Design review of a minibinder against a DUF3168 domain-containing protein

The starting design was a 65-residue minibinder that laid two helices against its target, a DUF3168 domain-containing protein from Pumilibacteraceae. All structures and binding outcomes described here were computed, and none came from an assay.

Target sequence: MKDICQAVYEYLCSRKEITARVKDRIYPIILPQSAPLPAIVYAPVLANYDSALQGDTGYVRQTVQFVSHDTTYKKTRELSRLIKKALQDYKGDMCGLNIQAVFIKSDYEYNGNTALKFDTEEYMSSIEFEIHFNEK

Starting binder sequence: SILREGMSANELMYLAVEAYYRIRGRIRDRRAKEALDDSAIAYFRGRISSDEMDAILEEAERRLQ

Predicted complex (target, then binder):
């Protein structure tokens, strides 16, 4: 059984409109050093406390963050829009997981200048989805 | 190994991510940090098992002593 991060990775890799922009540059957890842009980084948000508090009911509410990295604000927003179209209101099978609902939890952008890049300004756009699915 | 009967893939993923962030924040050596990052990426891409990732995280934490 795949975890939700493996499922969303494989699903995004199956979307031609996304792979046309980023090719295989869809990375878990952290952007590799010197990775070419554009790229998508995804990570689970560790505030999914409800599944731990409610015991092992098999119903999971996991927030996953997707950060689009590109050289302009407009390009990061375009990539985030493609991710939103692919995931918003998704229901059914996703690579073996039974997705019950997907909700947008947040959608914002920020400037990556604090990374002290010398030659190209890097922009980031973050979108978070709360994904409801059954496991086990 | 933290793998136990009844623990789901998502529970293992959650524990691995939590441990990864906690341990990575304590690593000072750049090379060791990059090695842990490579292992985490491999884990989330399905190239290494949860047992292998658990062993890597435990060893990285032990070396902080």
């Amino acid at each position: 059984m795949k975890d939700i991060c493996q499922a969303v990775y494989e699903y995004l890799c199956s979307r031609k409109e996304i792979t046309a922009r980023v090719k295989d540059r869809i990375y878990p957890i952290i952007l590799p050093q010197s990775a070419p842009l554009p790229a998508i980084v995804y990570a689970p948000v560790l505030a999914n406390y409800d599944s731990a508090l409610q015991g092992d009911t098999g119903y999971v509410r996991q927030t996953v963050q997707f950060v689009s990295h590109d050289t302009t604000y407009k390009k990061t927003r375009e990539l985030s829009r493609l991710i939103k179209k692919a995931l918003q209101d998704y229901k059914g099978d996703m690579c073996g997981l039974n997705i019950q609902a997907v909700f947008i939890k947040s959608d914002y952008e920020y400037n990556g200048n604090t990374a002290l890049k010398f030659d190209t300004e890097e922009y980031m756009s973050s979108i978070e989805f709360e994904i409801h699915f059954n496991e086990k | 190994s933290i793998l136990r009967e009844g623990m789901s893939a998502n529970e293992l993923m959650y524990l691995a991510v939590e441990a990864y962030y906690r341990i990575r924040g304590r690593i000072r050596d750049r090379r060791a940090k990059e090695a842990l990052d490579d292992s985490a990426i491999a884990y989330f891409r399905g190239r290494i098992s949860s047992d292998e990732m658990d062993a890597i995280l435990e060893e990285a934490e032990r070396r902080l002593q």

At the head of the binder's first helix, N10 sat against target D3, F133 and E135, hydrogen bonding to E135 and the backbone of target I4. Further along, binder M13, Y14, V17, Y20 and Y21 covered a mostly nonpolar surface that included target C5, P44, L46 and I29. From the second helix, binder I41, F44 and R45 gathered around target P28. Each round edited the parent sequence, meaning the best binder so far.

In round 1, the N10R variant was predicted to associate far less readily than the parent sequence. The small amide of asparagine had reached the backbone of target I4, whereas the arginine variant could not be placed reliably. A long, charged side chain probably did not fit that polar site.

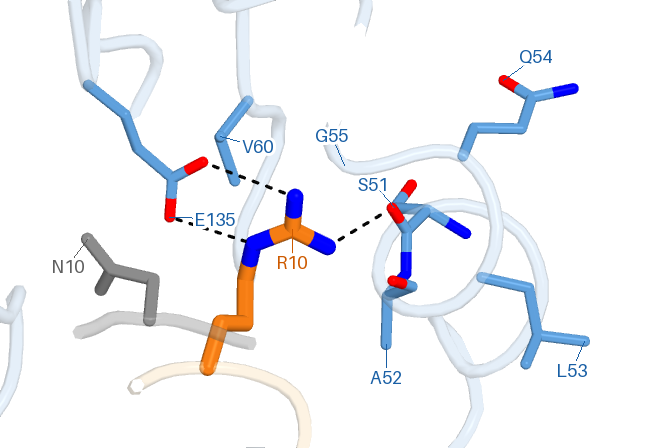
Binder edit N10R with target S51, Q54, V60 and E135, showing the old side chain in gray, the new one in orange and target residues in blue. The close-ups each come from a single predicted structure, whose polar contacts are dashed; the text counts only contacts that most of the models share.

Against the parent sequence, the E18W variant of round 2 lost on predicted affinity. The first-helix glutamate had only grazed target L46, while tryptophan lay against both L46 and Y49. The added contact did not explain the loss.

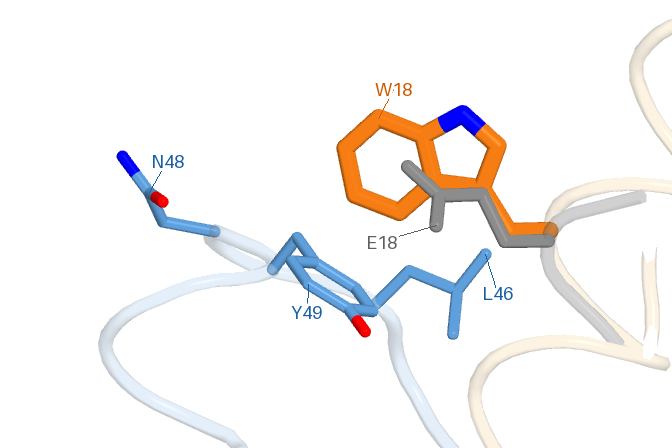
Binder edit E18W beside target L46, N48 and Y49.

Round 3 paired A9I with F44E, and the combination hurt predicted binding badly. Binder A9 had touched target M1 and D3, and binder F44 had covered target P28 and I29. No dependable pose emerged. Putting a carboxylate on that nonpolar patch was a plausible cause, though the edits were not separated.

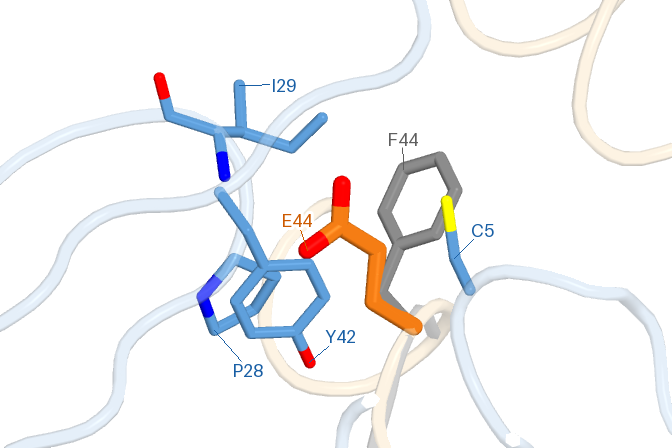
Binder edit F44E, laid onto the earlier design's pose, with target C5, P28, I29 and Y42.

In round 4, A9W produced looser modelled binding than the parent sequence. Tryptophan kept contact with target D3 but left M1. Binder N10 and Y14 also lost their hydrogen bonds to the target backbone, at I4 and L46 respectively, suggesting that the bulky ring disturbed the seating of the first helix.

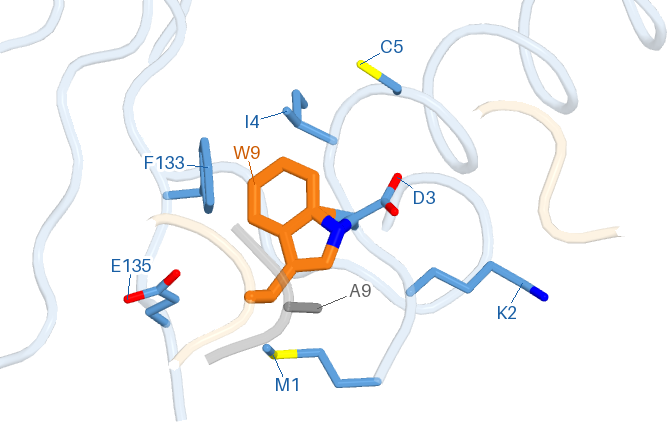
Binder edit A9W near target M1, D3, I4 and E135.

Round 5 set Y14F against the parent sequence, and the two were predicted to bind about the same. Removing the hydroxyl cost the hydrogen bond to the backbone of target L46, but the ring rested on L46 and Y49. That bond appeared dispensable, or offset by the new contact. The tie left the parent unchanged.

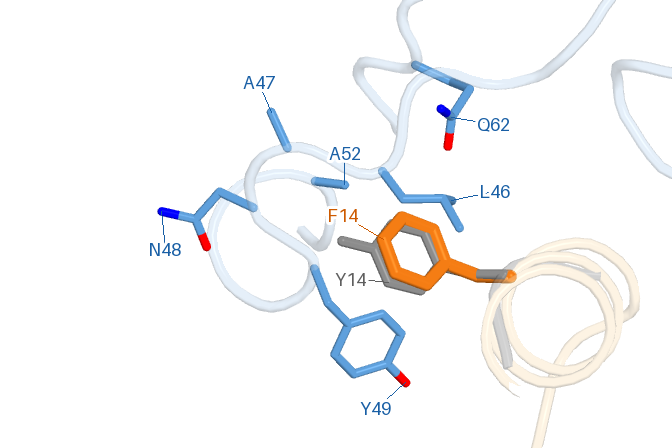
Binder edit Y14F with target L46, Y49 and Q62.

The N10L variant of round 6 was expected to associate far less readily than the parent sequence, and its placement was uncertain. Leucine is close to asparagine in size, but its side chain cannot hydrogen bond to target I4 or E135. Together with N10R, this suggested that the site needed a polar group of suitable shape.

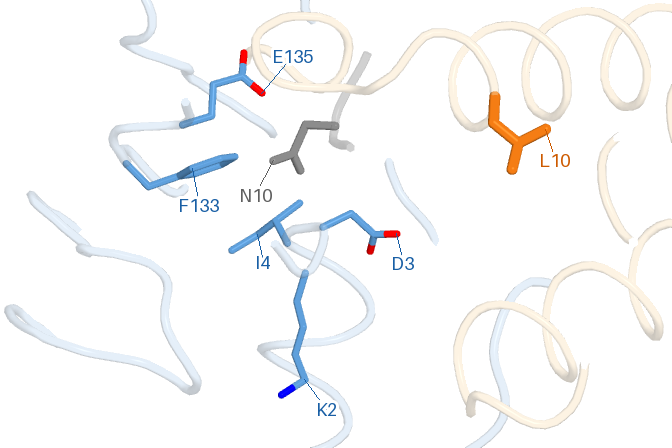
Binder edit N10L, laid onto the earlier design's pose, with target D3, I4, F133 and E135.

In round 7, the variant carrying Y20V and Y43Q lost heavily to the parent sequence on predicted affinity. Binder Y20 had leaned on target I29, while binder Y43, on the second helix, had only skimmed target Q6. Valine may have been too short to reach I29, but no reliable pose was found and neither edit could be singled out.

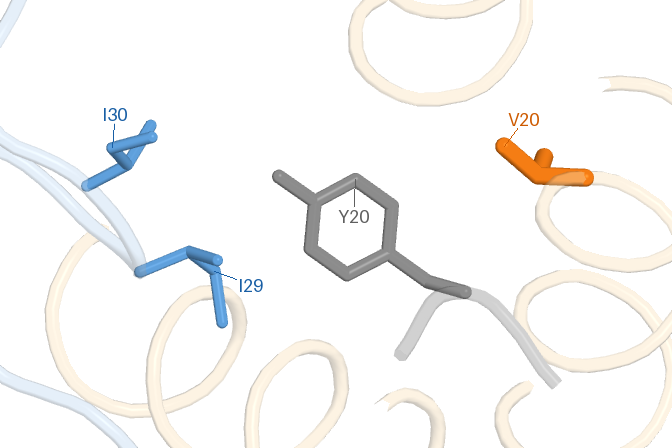
Binder edit Y20V, laid onto the earlier design's pose, with target I29 and I30.

Round 8 turned to F44V alone, which greatly hurt predicted binding and left the binder without a convincing placement. Valine kept the position hydrophobic but probably could not span target P28 and I29 as the phenyl ring had. Size and shape seemed to matter here.

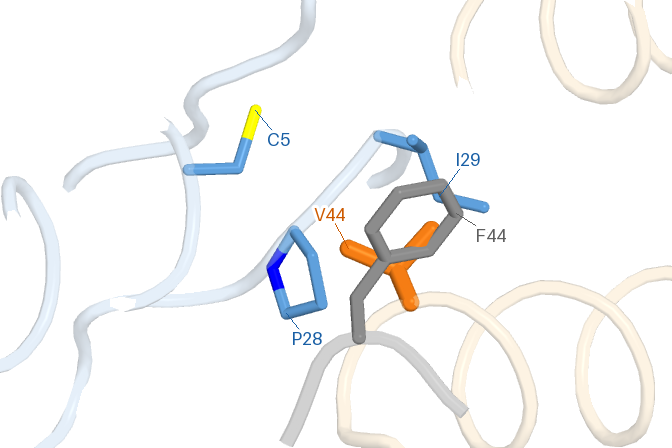
Binder edit F44V with target C5, P28 and I29.

In round 9, Y21F with E34I produced modelled binding roughly equivalent to that of the parent sequence, and neither was kept. Phenylalanine stayed on target I29 but lost L46, while binder position 34 remained at the fringe of target Q33. Making these positions more hydrophobic together brought no evident benefit.

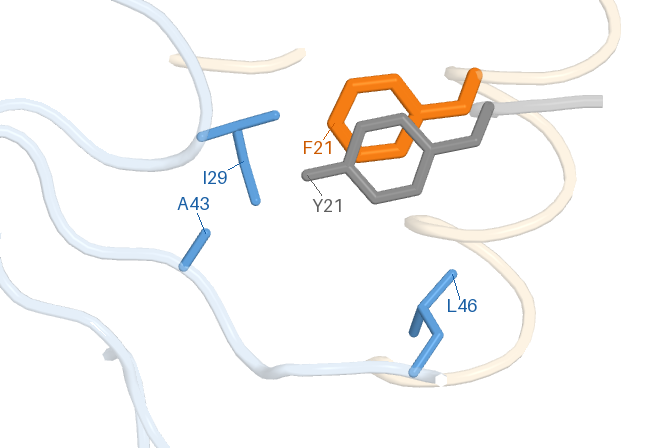
Binder edit Y21F beside target I29, A43 and L46.

Round 10 compared S8D plus Y20R with the parent sequence, and the variant was predicted to bind far more weakly, with no trustworthy pose. Binder S8, in the loop before the first helix, had hydrogen bonded to target E135, which aspartate might repel. Arginine also replaced the ring lying on target I29. Either edit could have been responsible.

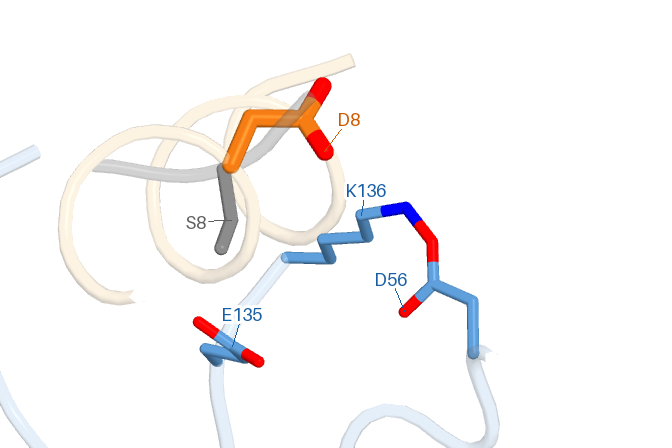
Binder edit S8D, laid onto the earlier design's pose, with target D56, E135 and K136.

In round 11, the Y14N variant was predicted to associate more readily than the parent sequence. Asparagine gave up tyrosine's contacts with target L46 and hydrogen bonded to target Q62. Binder N10 also bonded to Q62, losing its bond to target E135 and its contact with D3, while binder Y21 left L46. Since phenylalanine had only tied, the gain probably came from a short amide joining a polar network on the target's strands. Y14N was carried forward.

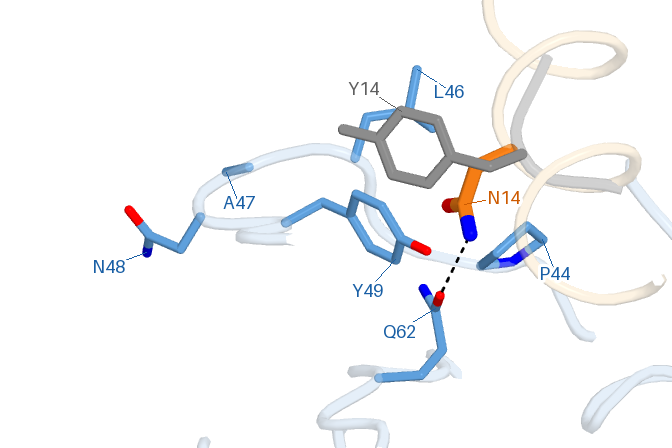
Binder edit Y14N with target L46, Y49 and Q62.

Against this new parent sequence, the V17A variant of round 12 won on predicted affinity. Alanine still touched target P44, and binder R24 gained contact with target I30. Trimming the branched side chain may have let the first helix settle closer, and alanine also favors helical structure. V17A joined Y14N in the parent.

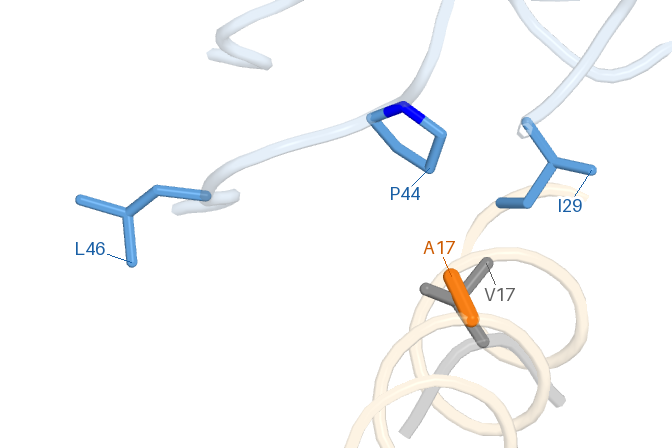
Binder edit V17A among target I29, P44 and L46.

Round 13 combined Y21R and E34Q, which together helped predicted binding. Arginine retained contact with target I29, plausibly through its aliphatic stem, and glutamine remained marginal to target Q33. Elsewhere, binder Y20 reached target I30, binder F44 reached target C5, and binder R45 hydrogen bonded to target Y9. Binder A9, D37 and F44 lost contact with target D3, I30 and P44, respectively. The gain may have reflected a small shift across the interface, but could not be assigned to either edit. Both entered the parent sequence.

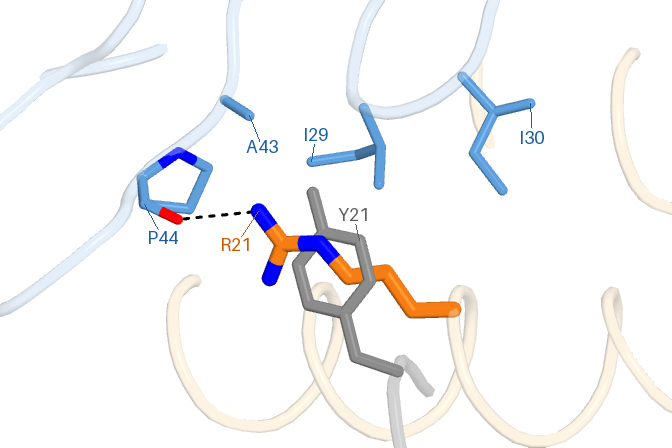
Binder edit Y21R with target I29, I30, A43 and P44.

In round 14, R45E produced computed binding about equal to that of the parent sequence. Arginine had hydrogen bonded to target Y9 and the backbone of D24 and I26, whereas glutamate simply rested on target P28. Binder Y20, R21 and F44 lost contacts as binder A9, Q34 and D37 gained others, perhaps in compensation. The parent kept R45, though its bonds seemed replaceable.

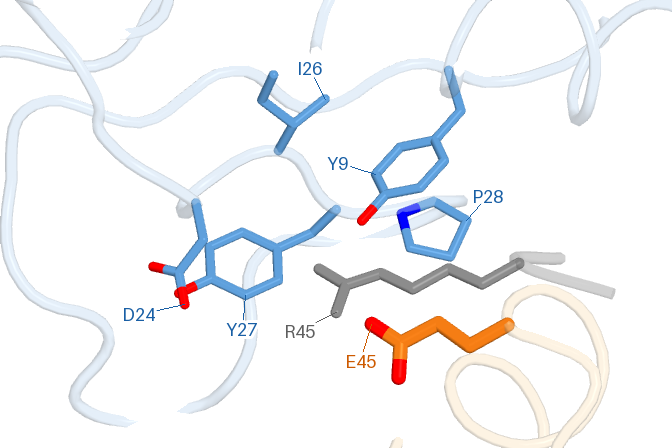
Binder edit R45E near target Y9, D24, I26 and P28.

Round 15 weighed Y43V against the parent sequence, and the variant was predicted to bind more weakly. Tyrosine had only brushed target D3, and valine made no lasting contact, but neighboring binder F44 lost its contact with target C5. The tyrosine may have helped indirectly by supporting the second helix.

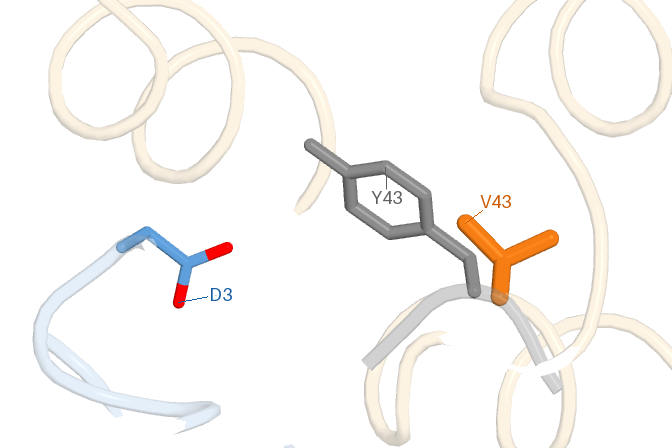
Binder edit Y43V with target D3.

The A17R variant of round 16 was expected to associate far less readily than the parent sequence. Alanine had nestled against target I29 and P44. Arginine stayed on P44 and bonded to its backbone but left I29, while binder Y20, R21 and F44 came off target I30, I29 and C5, respectively. New contacts from binder D37 and R45 did not make up for this. As in round 12, the position appeared to have little room.

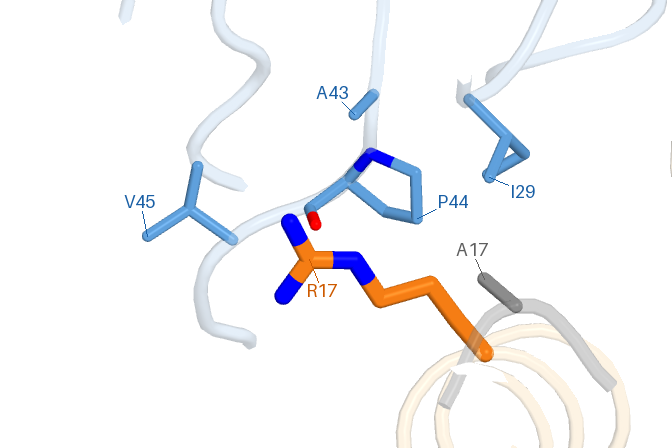
Binder edit A17R beside target I29, A43, P44 and V45.

In round 17, the variant with A9G and F44Y roughly tied the parent sequence on predicted affinity and was not kept. Tyrosine covered target C5, P28 and I29 just as phenylalanine had, consistent with a preference for an aromatic ring. Glycine left target M1. Binder N10 lost its hold on target I4 and F133 but bonded through its own backbone to E135. Opposing effects of the edits could not be excluded.

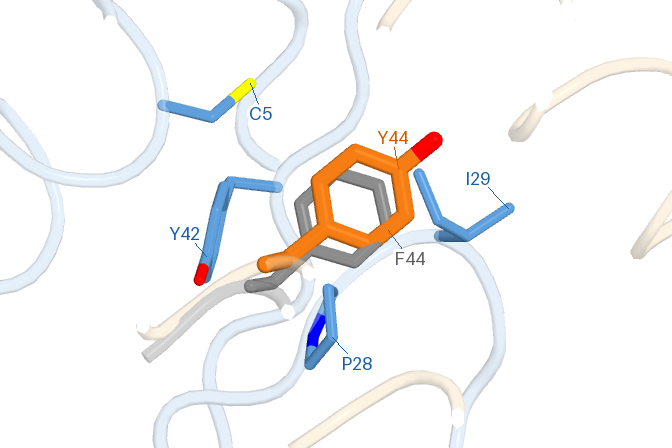
Binder edit F44Y with target C5, P28, I29 and Y42.

Round 18 brought N10Q, which left predicted binding essentially unchanged. Glutamine preserved the hydrogen bond to the backbone of target I4 and added one to that of K2, while giving up bonds to target Y49 and Q62. Unlike arginine or leucine, it retained an amide, probably the feature this site favored. The parent sequence kept N10.

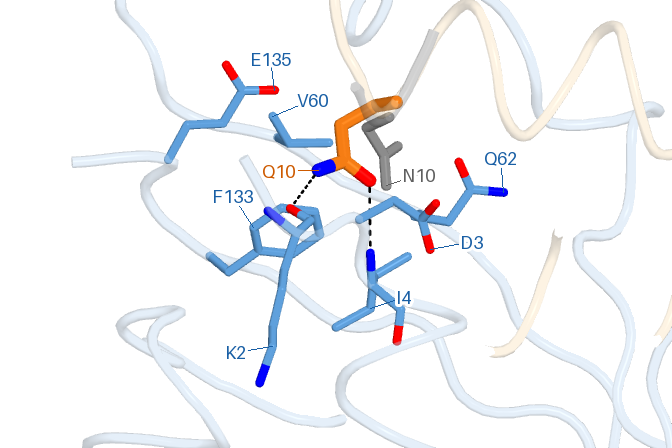
Binder edit N10Q among target K2, I4, Q62, F133 and E135.

In round 19, A40V produced modelled binding comparable to that of the parent sequence and was not adopted. This second-helix alanine lay just at the edge of target P28, and valine made only glancing contact with P28 and I29. The extra carbons apparently buried too little surface to matter.

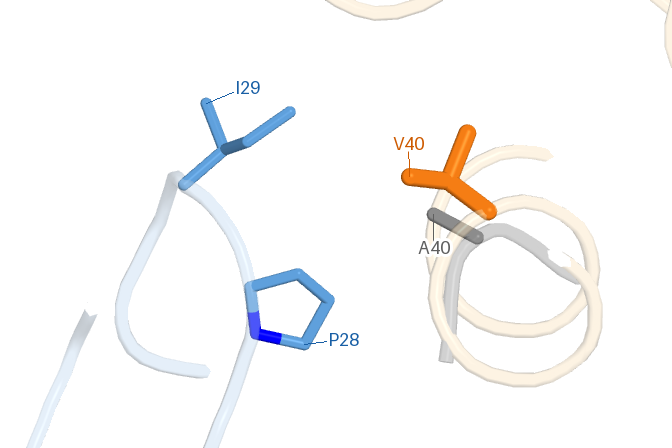
Binder edit A40V near target P28 and I29.

The best design was the one from round 13, carrying Y14N, V17A, Y21R and E34Q. It was predicted to bind far better than the starting design, with a confidently modelled interface.

Final binder sequence: SILREGMSANELMNLAAEAYRRIRGRIRDRRAKQALDDSAIAYFRGRISSDEMDAILEEAERRLQ

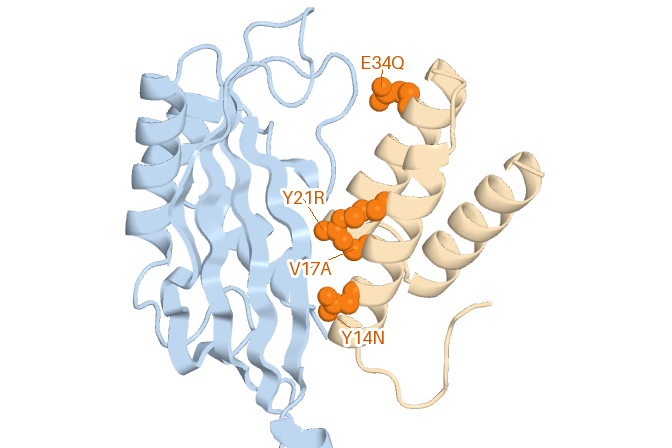
The whole final complex, with the target in pale blue, the binder in pale orange and side chains that differ from the start as orange spheres.

Overall, the predictions favored a polar anchor beside a closely fitted nonpolar surface. The anchor was an amide at binder position 10, either asparagine or glutamine, reaching the backbone of target I4. Nearby, asparagine at binder position 14 bonded to target Q62 and fared better than an aromatic ring. The nonpolar surface, formed by target C5, P28, I29, I30 and P44, favored a small alanine at binder position 17 and an aromatic ring at 44. Binder M13, Y20, R21, R24 and I41 completed that coverage, although none was edited alone, and R21 was favored only in combination with Q34.

The predictions disfavored arginine or leucine at binder position 10, arginine at 17, tryptophan at 9 or 18, and valine at 43 or 44. Paired edits that removed Y20 or made position 44 acidic also fared poorly, whereas positions 40 and 45 tolerated the replacements tried. Extra contacts were no guarantee of better predicted binding, and the favored designs kept the amide at 10, the ring at 44 and little bulk at 17.